Target, profilin from Parachela: MSWQDYVNNNLLGTGTCTGAAIAGHDGNIWAEGGDIAGRVTQAELTKISNAFNDPSGFQADGVRIGGDRYIYLTSDGTVMRIKKGAGGAIIVKTGQAIILATYNDTIQPGQCSVVVEKLGDYLKSVGY

Starting design, an 85-residue minibinder: SEDLFESEEEILKMDLNELIQYMNRIMSRDIVRKLAEDAYDEVYNRFKREGKLKDEDAFDDEFKREYLRALKRAVIEYVEEERRR

Predicted starting complex, target first:
Amino acid sequence: MSWQDYVNNNLLGTGTCTGAAIAGHDGNIWAEGGDIAGRVTQAELTKISNAFNDPSGFQADGVRIGGDRYIYLTSDGTVMRIKKGAGGAIIVKTGQAIILATYNDTIQPGQCSVVVEKLGDYLKSVGY
Amino acid sequence: SEDLFESEEEILKMDLNELIQYMNRIMSRDIVRKLAEDAYDEVYNRFKREGKLKDEDAFDDEFKREYLRALKRAVIEYVEEERRR
Repeated sequence: MSWQDYVNNNLLGTGTCTGAAIAGHDGNIWAEGGDIAGRVTQAELTKISNAFNDPSGFQADGVRIGGDRYIYLTSDGTVMRIKKGAGGAIIVKTGQAIILATYNDTIQPGQCSVVVEKLGDYLKSVGY
Repeated sequence: SEDLFESEEEILKMDLNELIQYMNRIMSRDIVRKLAEDAYDEVYNRFKREGKLKDEDAFDDEFKREYLRALKRAVIEYVEEERRR
């Protein structure tokens, strides 16, 4: 299964994510899809990866994804939760990867979170 | 003090990052998440009803204030209850 297959099937295909990306901790994009494809940048993903250790900048200034500003809610070192309007994004950091998924106002944050965290747990279990 | 908990005075001085880290350590991560989501939704819905959503700075300020207030209230109540055991 390719990285694009994970984005297409395990994230977007569940109906709980409107956009998705999987990247390394250096922000290099392994796959992307949906409403953030071609818009999210390596610089943005690198900042996100680093913020799991110190989110204070995101608390002050918000989080940029594809140039759009999200408000930082919380993180626990592995799952970060951010909001834009009635939608938002869930980000999971694994040993080697960042999984980013966006959702809109028709999707509850918990529905998106379950899907993203499930993929994150699987990737951790196979060494990623 | 040598107990597992910070004093109320110390808790009241914490910023959001310190408070989230502290609460994730001594309480449930689900509680912090739920409080954050509830604070955001409350402010979002109020600003939407009042037609204020375009004022992003006012929204940010009000959300941070309500979120910090909700977290401090919850952790102080939790610590007081745990110390009574």

The site centred on a target strand carrying the hydrophobic Ile71 and Leu73, with polar and charged residues around it. Binder Tyr40 in helix 3 and Phe63 and Tyr67 in helix 4 covered this patch, while binder Asn17 and Arg29 reached target Gln59 and Asp76, respectively. All structures and binding outcomes here were computed, and none came from an assay. Below, residues belong to the binder unless marked as the target's, and the parent is the best design at that point.

Round 1 changed Asn17 to Gln and Ala36 to Thr, and predicted binding stayed about the same. In helix 2, the longer amide only grazed target Gln59, where Asn17 had rested. In helix 3, position 36 swapped a faint contact with target Leu73 for one with target Arg81. The binder settled differently without evident benefit, and the starting design remained the parent.

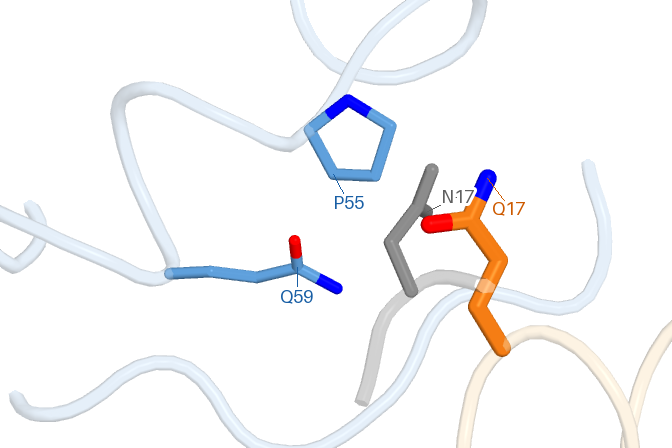
Asn17 to Gln beside target Pro55 and Gln59, with the old side chain gray, the new one orange and target residues blue. Dashes in these pictures mark polar contacts in a single prediction; a bond that most other predictions lack is treated as absent in the text.

Round 2, Arg29 to Tyr with Phe59 to Ala, was predicted to bind more tightly. Arg29 in helix 3 had leaned on target Asp76, whereas the tyrosine lay against target Val79 and Glu117 and hydrogen-bonded to target Arg81 and Glu117. A ring with a hydroxyl plausibly suited this mixed surface. Shrinking loop residue 59 gave up packing against target Ile71, but helix 2 gained contacts with target Gln59, Tyr72 and Asp76. Both edits were carried forward.

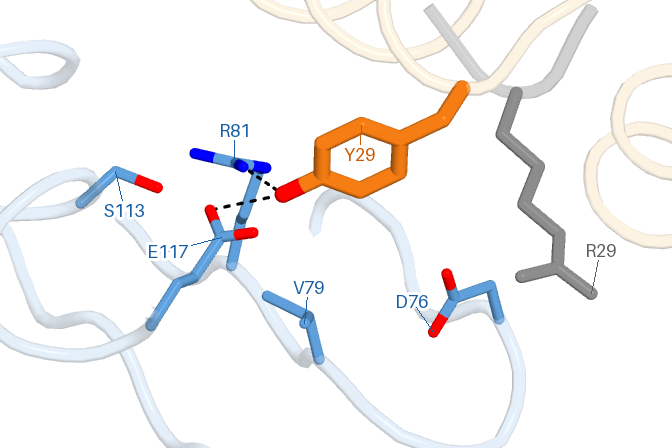
Arg29 to Tyr among target Asp76, Val79, Arg81 and Glu117.

In round 3, Leu16 to Arg, Asn17 to Met and Phe63 to Met were together predicted to be very harmful. Arg16 in helix 2 replaced leucine's packing against target Tyr72 with a hydrogen bond to its backbone. Residue 17 left target Pro55 and Gln59 for target Ser56, losing a backbone hydrogen bond. Met63 still met target Ile71, so the helix 2 edits seemed the likelier cause. None was kept.

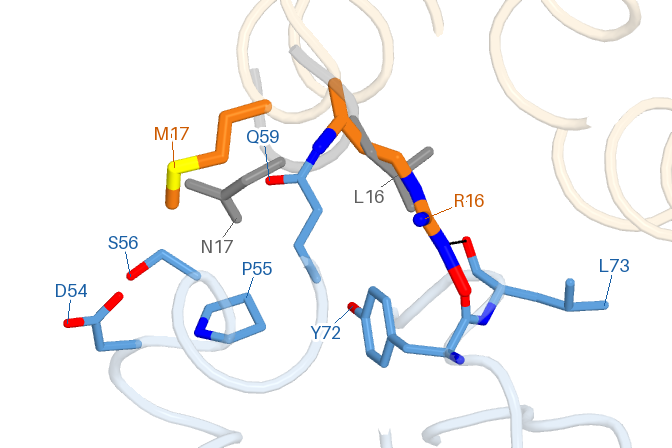
Leu16 to Arg and Asn17 to Met near target Pro55, Ser56, Gln59 and Tyr72.

Round 4 combined Asp57 to Met, Phe63 to Met and Leu68 to Arg, giving a new parent predicted to bind more tightly. Met63 preserved the hydrophobic contact with target Ile71, and neither Met57 in the loop nor Arg68 in helix 4 touched the target consistently. The benefit may have been indirect, as Asp15 and the Leu16 backbone gained hydrogen bonds to target Gln59 and Lys64 reached target Ile71.

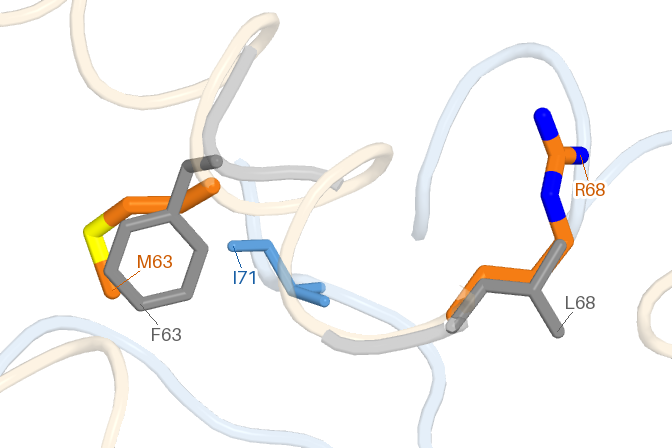
Phe63 to Met and Leu68 to Arg, shown with target Ile71.

Round 5 changed Arg33 to Val and Tyr67 to Phe, and the variant was predicted to bind far more weakly. Val33 in helix 3 stayed against target Arg81 while removing a nearby like charge. Phe67 still covered target Leu73 but lacked the hydroxyl that had bonded to its backbone. The bonds from Asp15 and Leu16 to target Gln59 also disappeared. Either edit could have been responsible, and both were dropped.

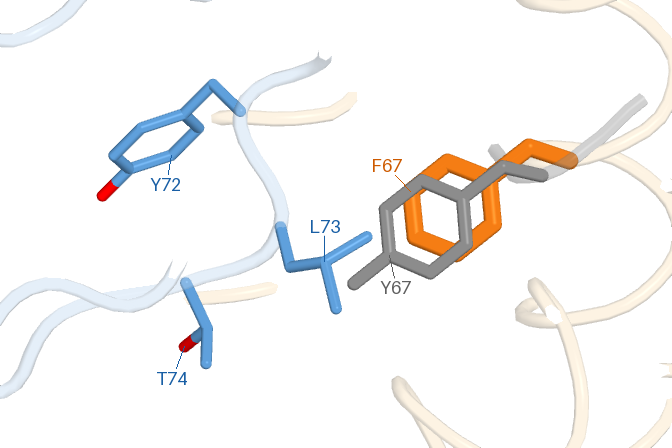
Tyr67 to Phe against target Tyr72, Leu73 and Thr74.

Met57 to Gly, Ala58 to Glu and Tyr67 to Phe made up round 6, which was predicted to be strongly harmful. The two loop residues, previously clear of the target, just brushed target Lys84 and Arg69, respectively. Position 67 again lost its bond to target Leu73, and the same bonds to target Gln59 vanished, casting suspicion on the missing hydroxyl. The parent stood.

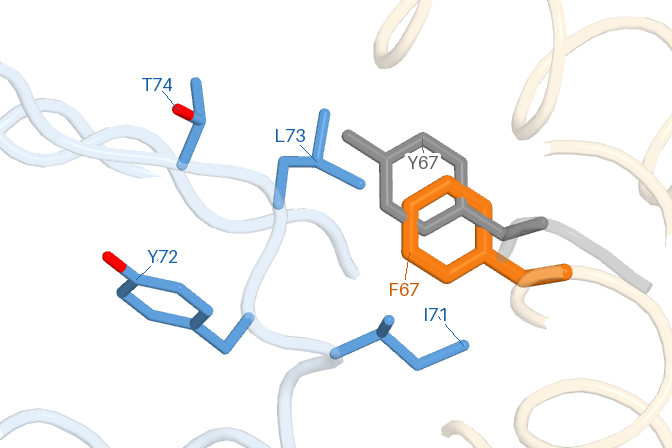
Tyr67 to Phe along the target strand from Ile71 to Thr74.

With Ile20 to Val, Met57 to Gly and Tyr67 to Phe, round 7 was predicted to bind more weakly. Ile20 in helix 2 had spanned target Tyr72 and Thr74, but the shorter valine reached only the latter. Gly57 made no lasting contact. The hydrogen bonds lost in the previous round were again absent, although the contacts did not explain why this setback was milder. These edits were discarded.

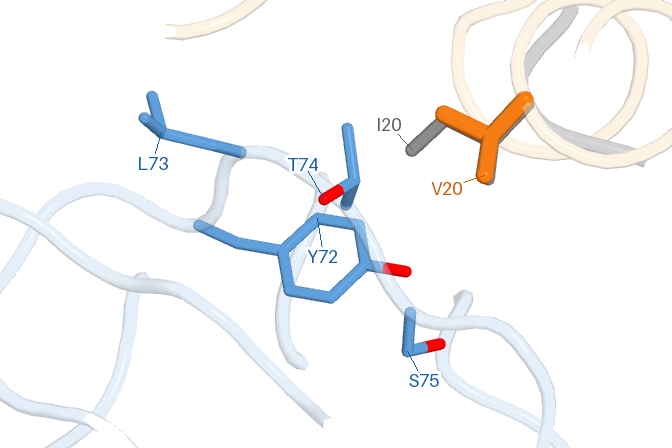
Ile20 to Val beside target Tyr72 and Thr74.

Round 8 introduced Glu2 to Lys, Ala58 to Glu and Tyr67 to Phe, and predicted binding was much weaker. Loop positions 2 and 58 had no stable target contact before or after, while Phe67 once more packed against target Leu73 without bonding to it. The parent was retained. Tyr67 to Phe was never tested alone, but losses with different companion edits suggested that the hydroxyl helped position the binder on the strand.

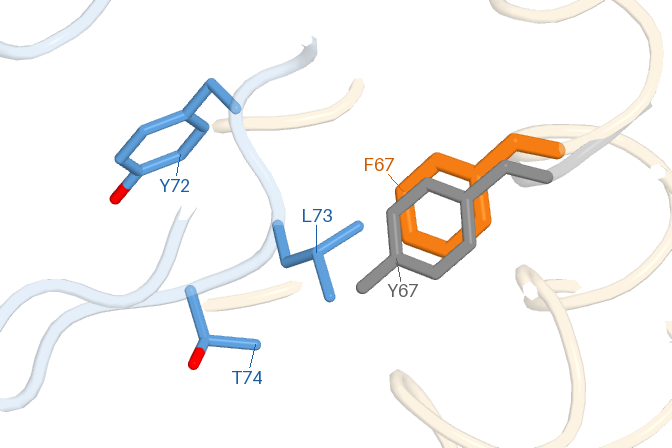
Tyr67 to Phe, with target Leu73 and its neighbours.

Round 9 tried Ile20 to Leu, Tyr44 to Phe and Asp61 to Glu, a set predicted to be very harmful. Leu20 shifted from target Thr74 toward target Gln59, which lost its bonds to Asp15 and Leu16. Phe44 in helix 3 kept tyrosine's contacts with target Gly85 and Ala86. In helix 4, Glu61 lost the aspartate's salt bridge to target Arg69. Every charge was preserved, so side-chain shape and reach probably mattered. Nothing was carried forward.

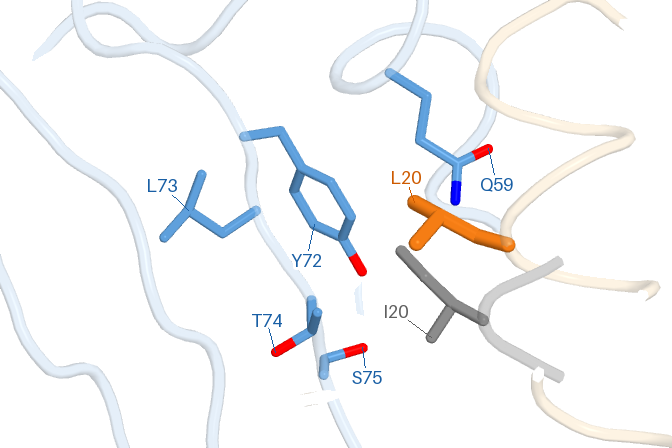
Ile20 to Leu near target Gln59, Tyr72 and Thr74.

The round 10 variant, Arg33 to Gln with Tyr40 to Ala, was predicted to bind far more weakly. Gln33 turned a like-charge pairing with target Arg81 into a hydrogen bond, and Glu37 and Asp41 gained salt bridges to target Lys83. Ala40 still touched target Leu73 and Lys83, but lost both the packing and the backbone hydrogen bond at target Gly85. Removing the tyrosine apparently outweighed the polar gains, and the parent stayed.

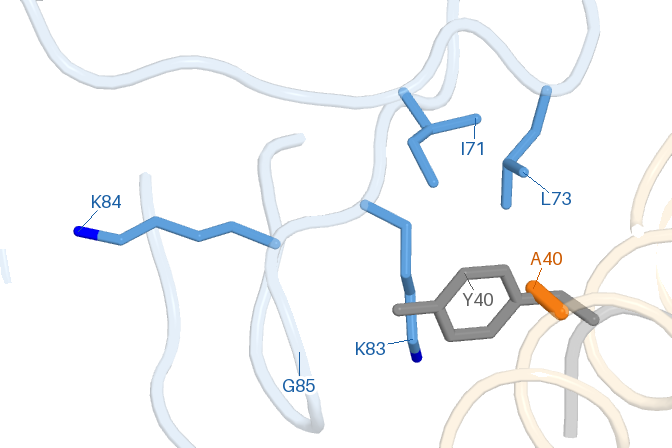
Tyr40 to Ala among target Ile71, Leu73, Lys83 and Gly85.

In round 11, Tyr29 to Arg and Glu37 to Leu were predicted to do considerable harm. Arg29 gave up the hydrogen bonds to target Arg81 and Glu117 and, in an altered pose, sat near target Lys124, where the positive charges may have repelled. Position 37 in helix 3 moved from target Pro109 to target Gly110. Neither edit was kept.

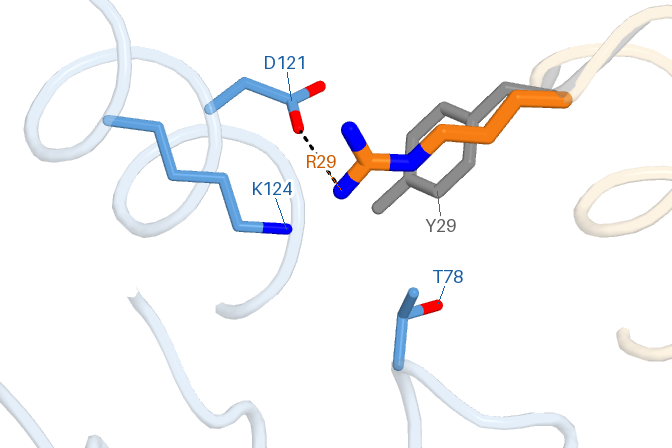
Tyr29 to Arg near target Thr78, Asp121 and Lys124, with the old binder laid onto the new pose.

Round 12 changed Ile20 to Trp, Glu37 to Asp and Tyr67 to Arg, and was predicted to bind much more weakly. The variant could not be placed reliably, so its contacts were unknown. In the parent, Ile20 and Tyr67 both lay on the central target strand and Glu37 met target Pro109. Added bulk or charge over that strand was a possible cause. The parent was unchanged.

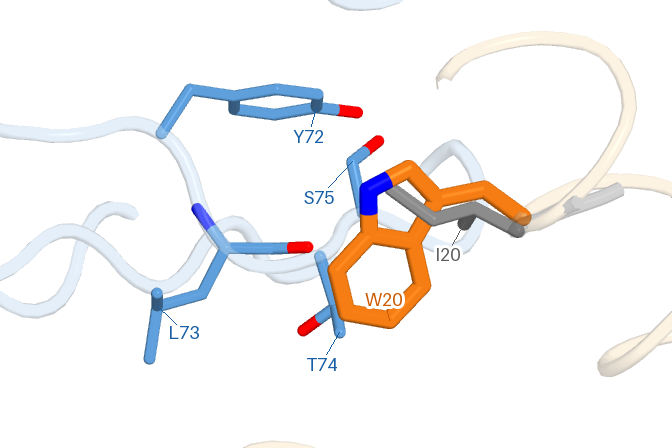
Ile20 to Trp by target Tyr72 to Ser75, with the variant laid onto the parent's pose.

Leu16 to Asn, Tyr40 to Ile and Asp61 to Arg, in round 13, were predicted to be severely harmful. Again no dependable pose emerged. The edits removed side chains that had met target Tyr72, Gly85 and Arg69, respectively, and reversed the binder's charge in a salt bridge. Their effects could not be separated, and all were dropped.

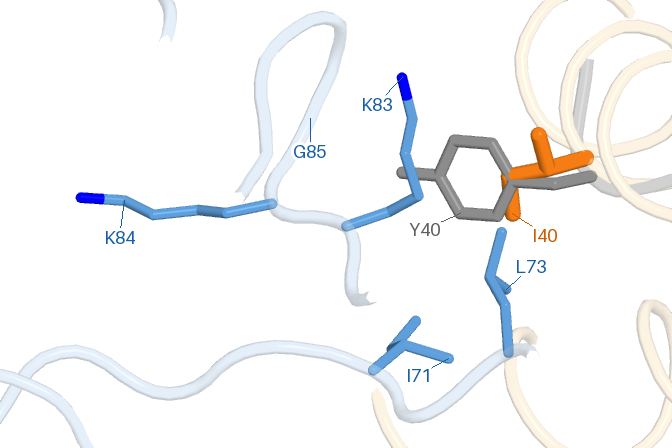
Tyr40 to Ile near target Leu73, Lys83 and Gly85, with the variant laid onto the parent's pose.

Round 14 brought Asn24 to Leu, Ala36 to Asp and Glu37 to Phe, with far weaker predicted binding. Asp36 gained a hydrogen bond to target Thr74 and a salt bridge to target Arg81, against which Phe37 also packed. However, Leu24 in helix 2 could not repeat asparagine's bond to the backbone of target Ser75, and Asp15 and Leu16 lost their bonds to target Gln59. The gains on helix 3 seemingly failed to offset these losses, so the parent remained.

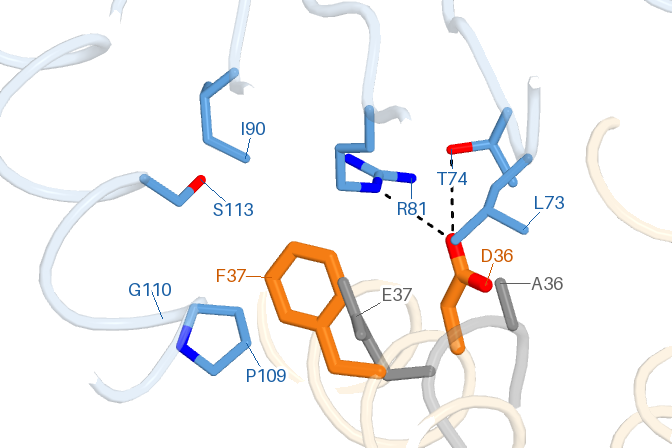
Glu37 to Phe and Ala36 to Asp facing target Thr74, Arg81 and Pro109.

Round 15 combined Met57 to Gly, Ala58 to Glu and Lys64 to Ile, and was predicted to bind more tightly. The loop now lay against the target, with backbone-to-backbone hydrogen bonds from Gly57 to target Gly85 and from Ala59 to target Arg69. Glu58 also bonded to that arginine's backbone, despite the like charge of nearby target Asp68. In helix 4, Ile64 kept the contact with target Ile71, giving up a bond to target Ala60 but removing a positive charge near target Arg69. Glycine's flexibility and reduced repulsion may together have let the loop settle. Both loop edits had previously appeared only alongside Phe67, which further implicated that residue. This variant became the parent.

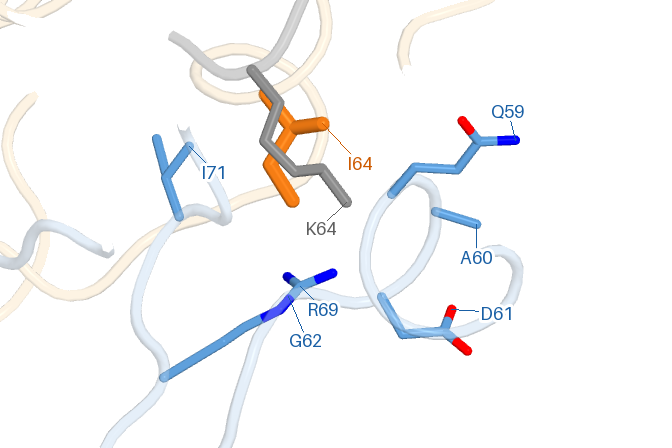
Lys64 to Ile among target Ala60, Arg69 and Ile71.

In round 16, Ile20 to Tyr and Tyr29 to Asp were predicted to be harmless, though no improvement. Tyr20 packed against target Gln59, Tyr72 and Leu73 and hydrogen-bonded to the backbone of the latter two. Asp29 lost the bonds to target Arg81 and Glu117 and sat near the similarly charged target Asp76, while Asp15 and Leu16 lost their bonds to target Gln59. Gains and losses may have cancelled, and the parent was kept.

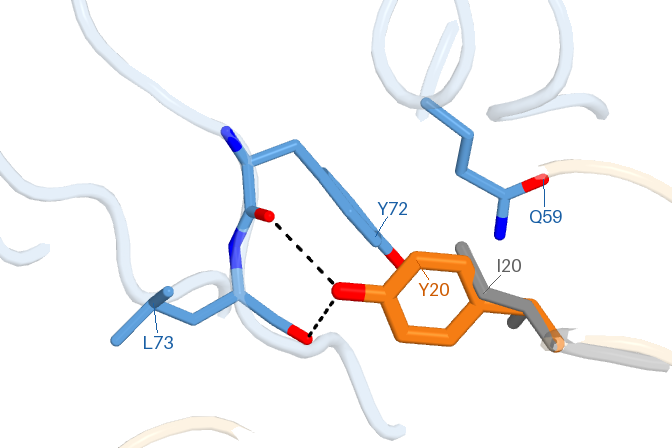
Ile20 to Tyr beside target Gln59, Tyr72 and Leu73, with the old binder laid onto the new pose.

The best design came from round 15. It carried Arg29 to Tyr, Asp57 to Gly, Ala58 to Glu, Phe59 to Ala, Phe63 to Met, Lys64 to Ile and Leu68 to Arg. It was predicted to bind far more tightly than the starting design, with a confidently modelled interface.

Final sequence: SEDLFESEEEILKMDLNELIQYMNRIMSYDIVRKLAEDAYDEVYNRFKREGKLKDEGEADDEMIREYRRALKRAVIEYVEEERRR

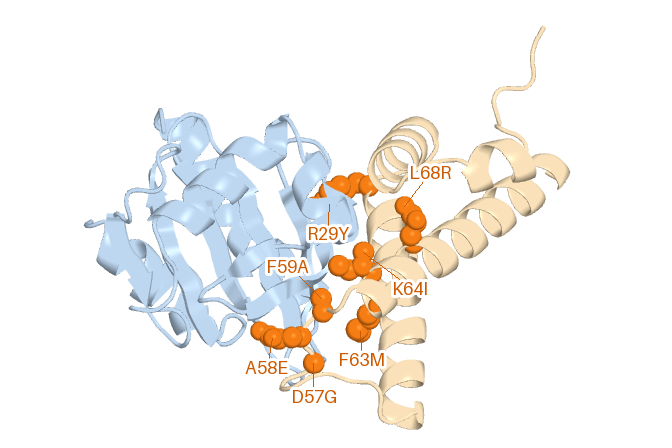
The final complex, with the target pale blue, the binder pale orange and side chains differing from the start as orange spheres.

Overall, the predictions favored hydrophobic cover over target Ile71 and Leu73, secured by hydrogen bonds to the target backbone. Edits always came in groups, so individual preferences remained inferences. Tyrosine at binder positions 40 and 67 supplied both packing and bonding, supported by nonpolar Met63 and Ile64. Small residues at 57 and 59 suited a close-fitting loop, and aspartate at 61 paired with target Arg69. Asp15, Leu16 and Asn17 held target Gln59, while Ile20 and Asn24 followed the strand. Tyr29 suited target Arg81 and Glu117, although its loss was tolerated alongside Tyr20.

The predictions disfavored variants that replaced Tyr40 or Tyr67, lengthened or reversed the charge of binder Asp61, or put polar residues at 16. New salt bridges elsewhere did not rescue designs that had given up hydrogen bonds to the target backbone.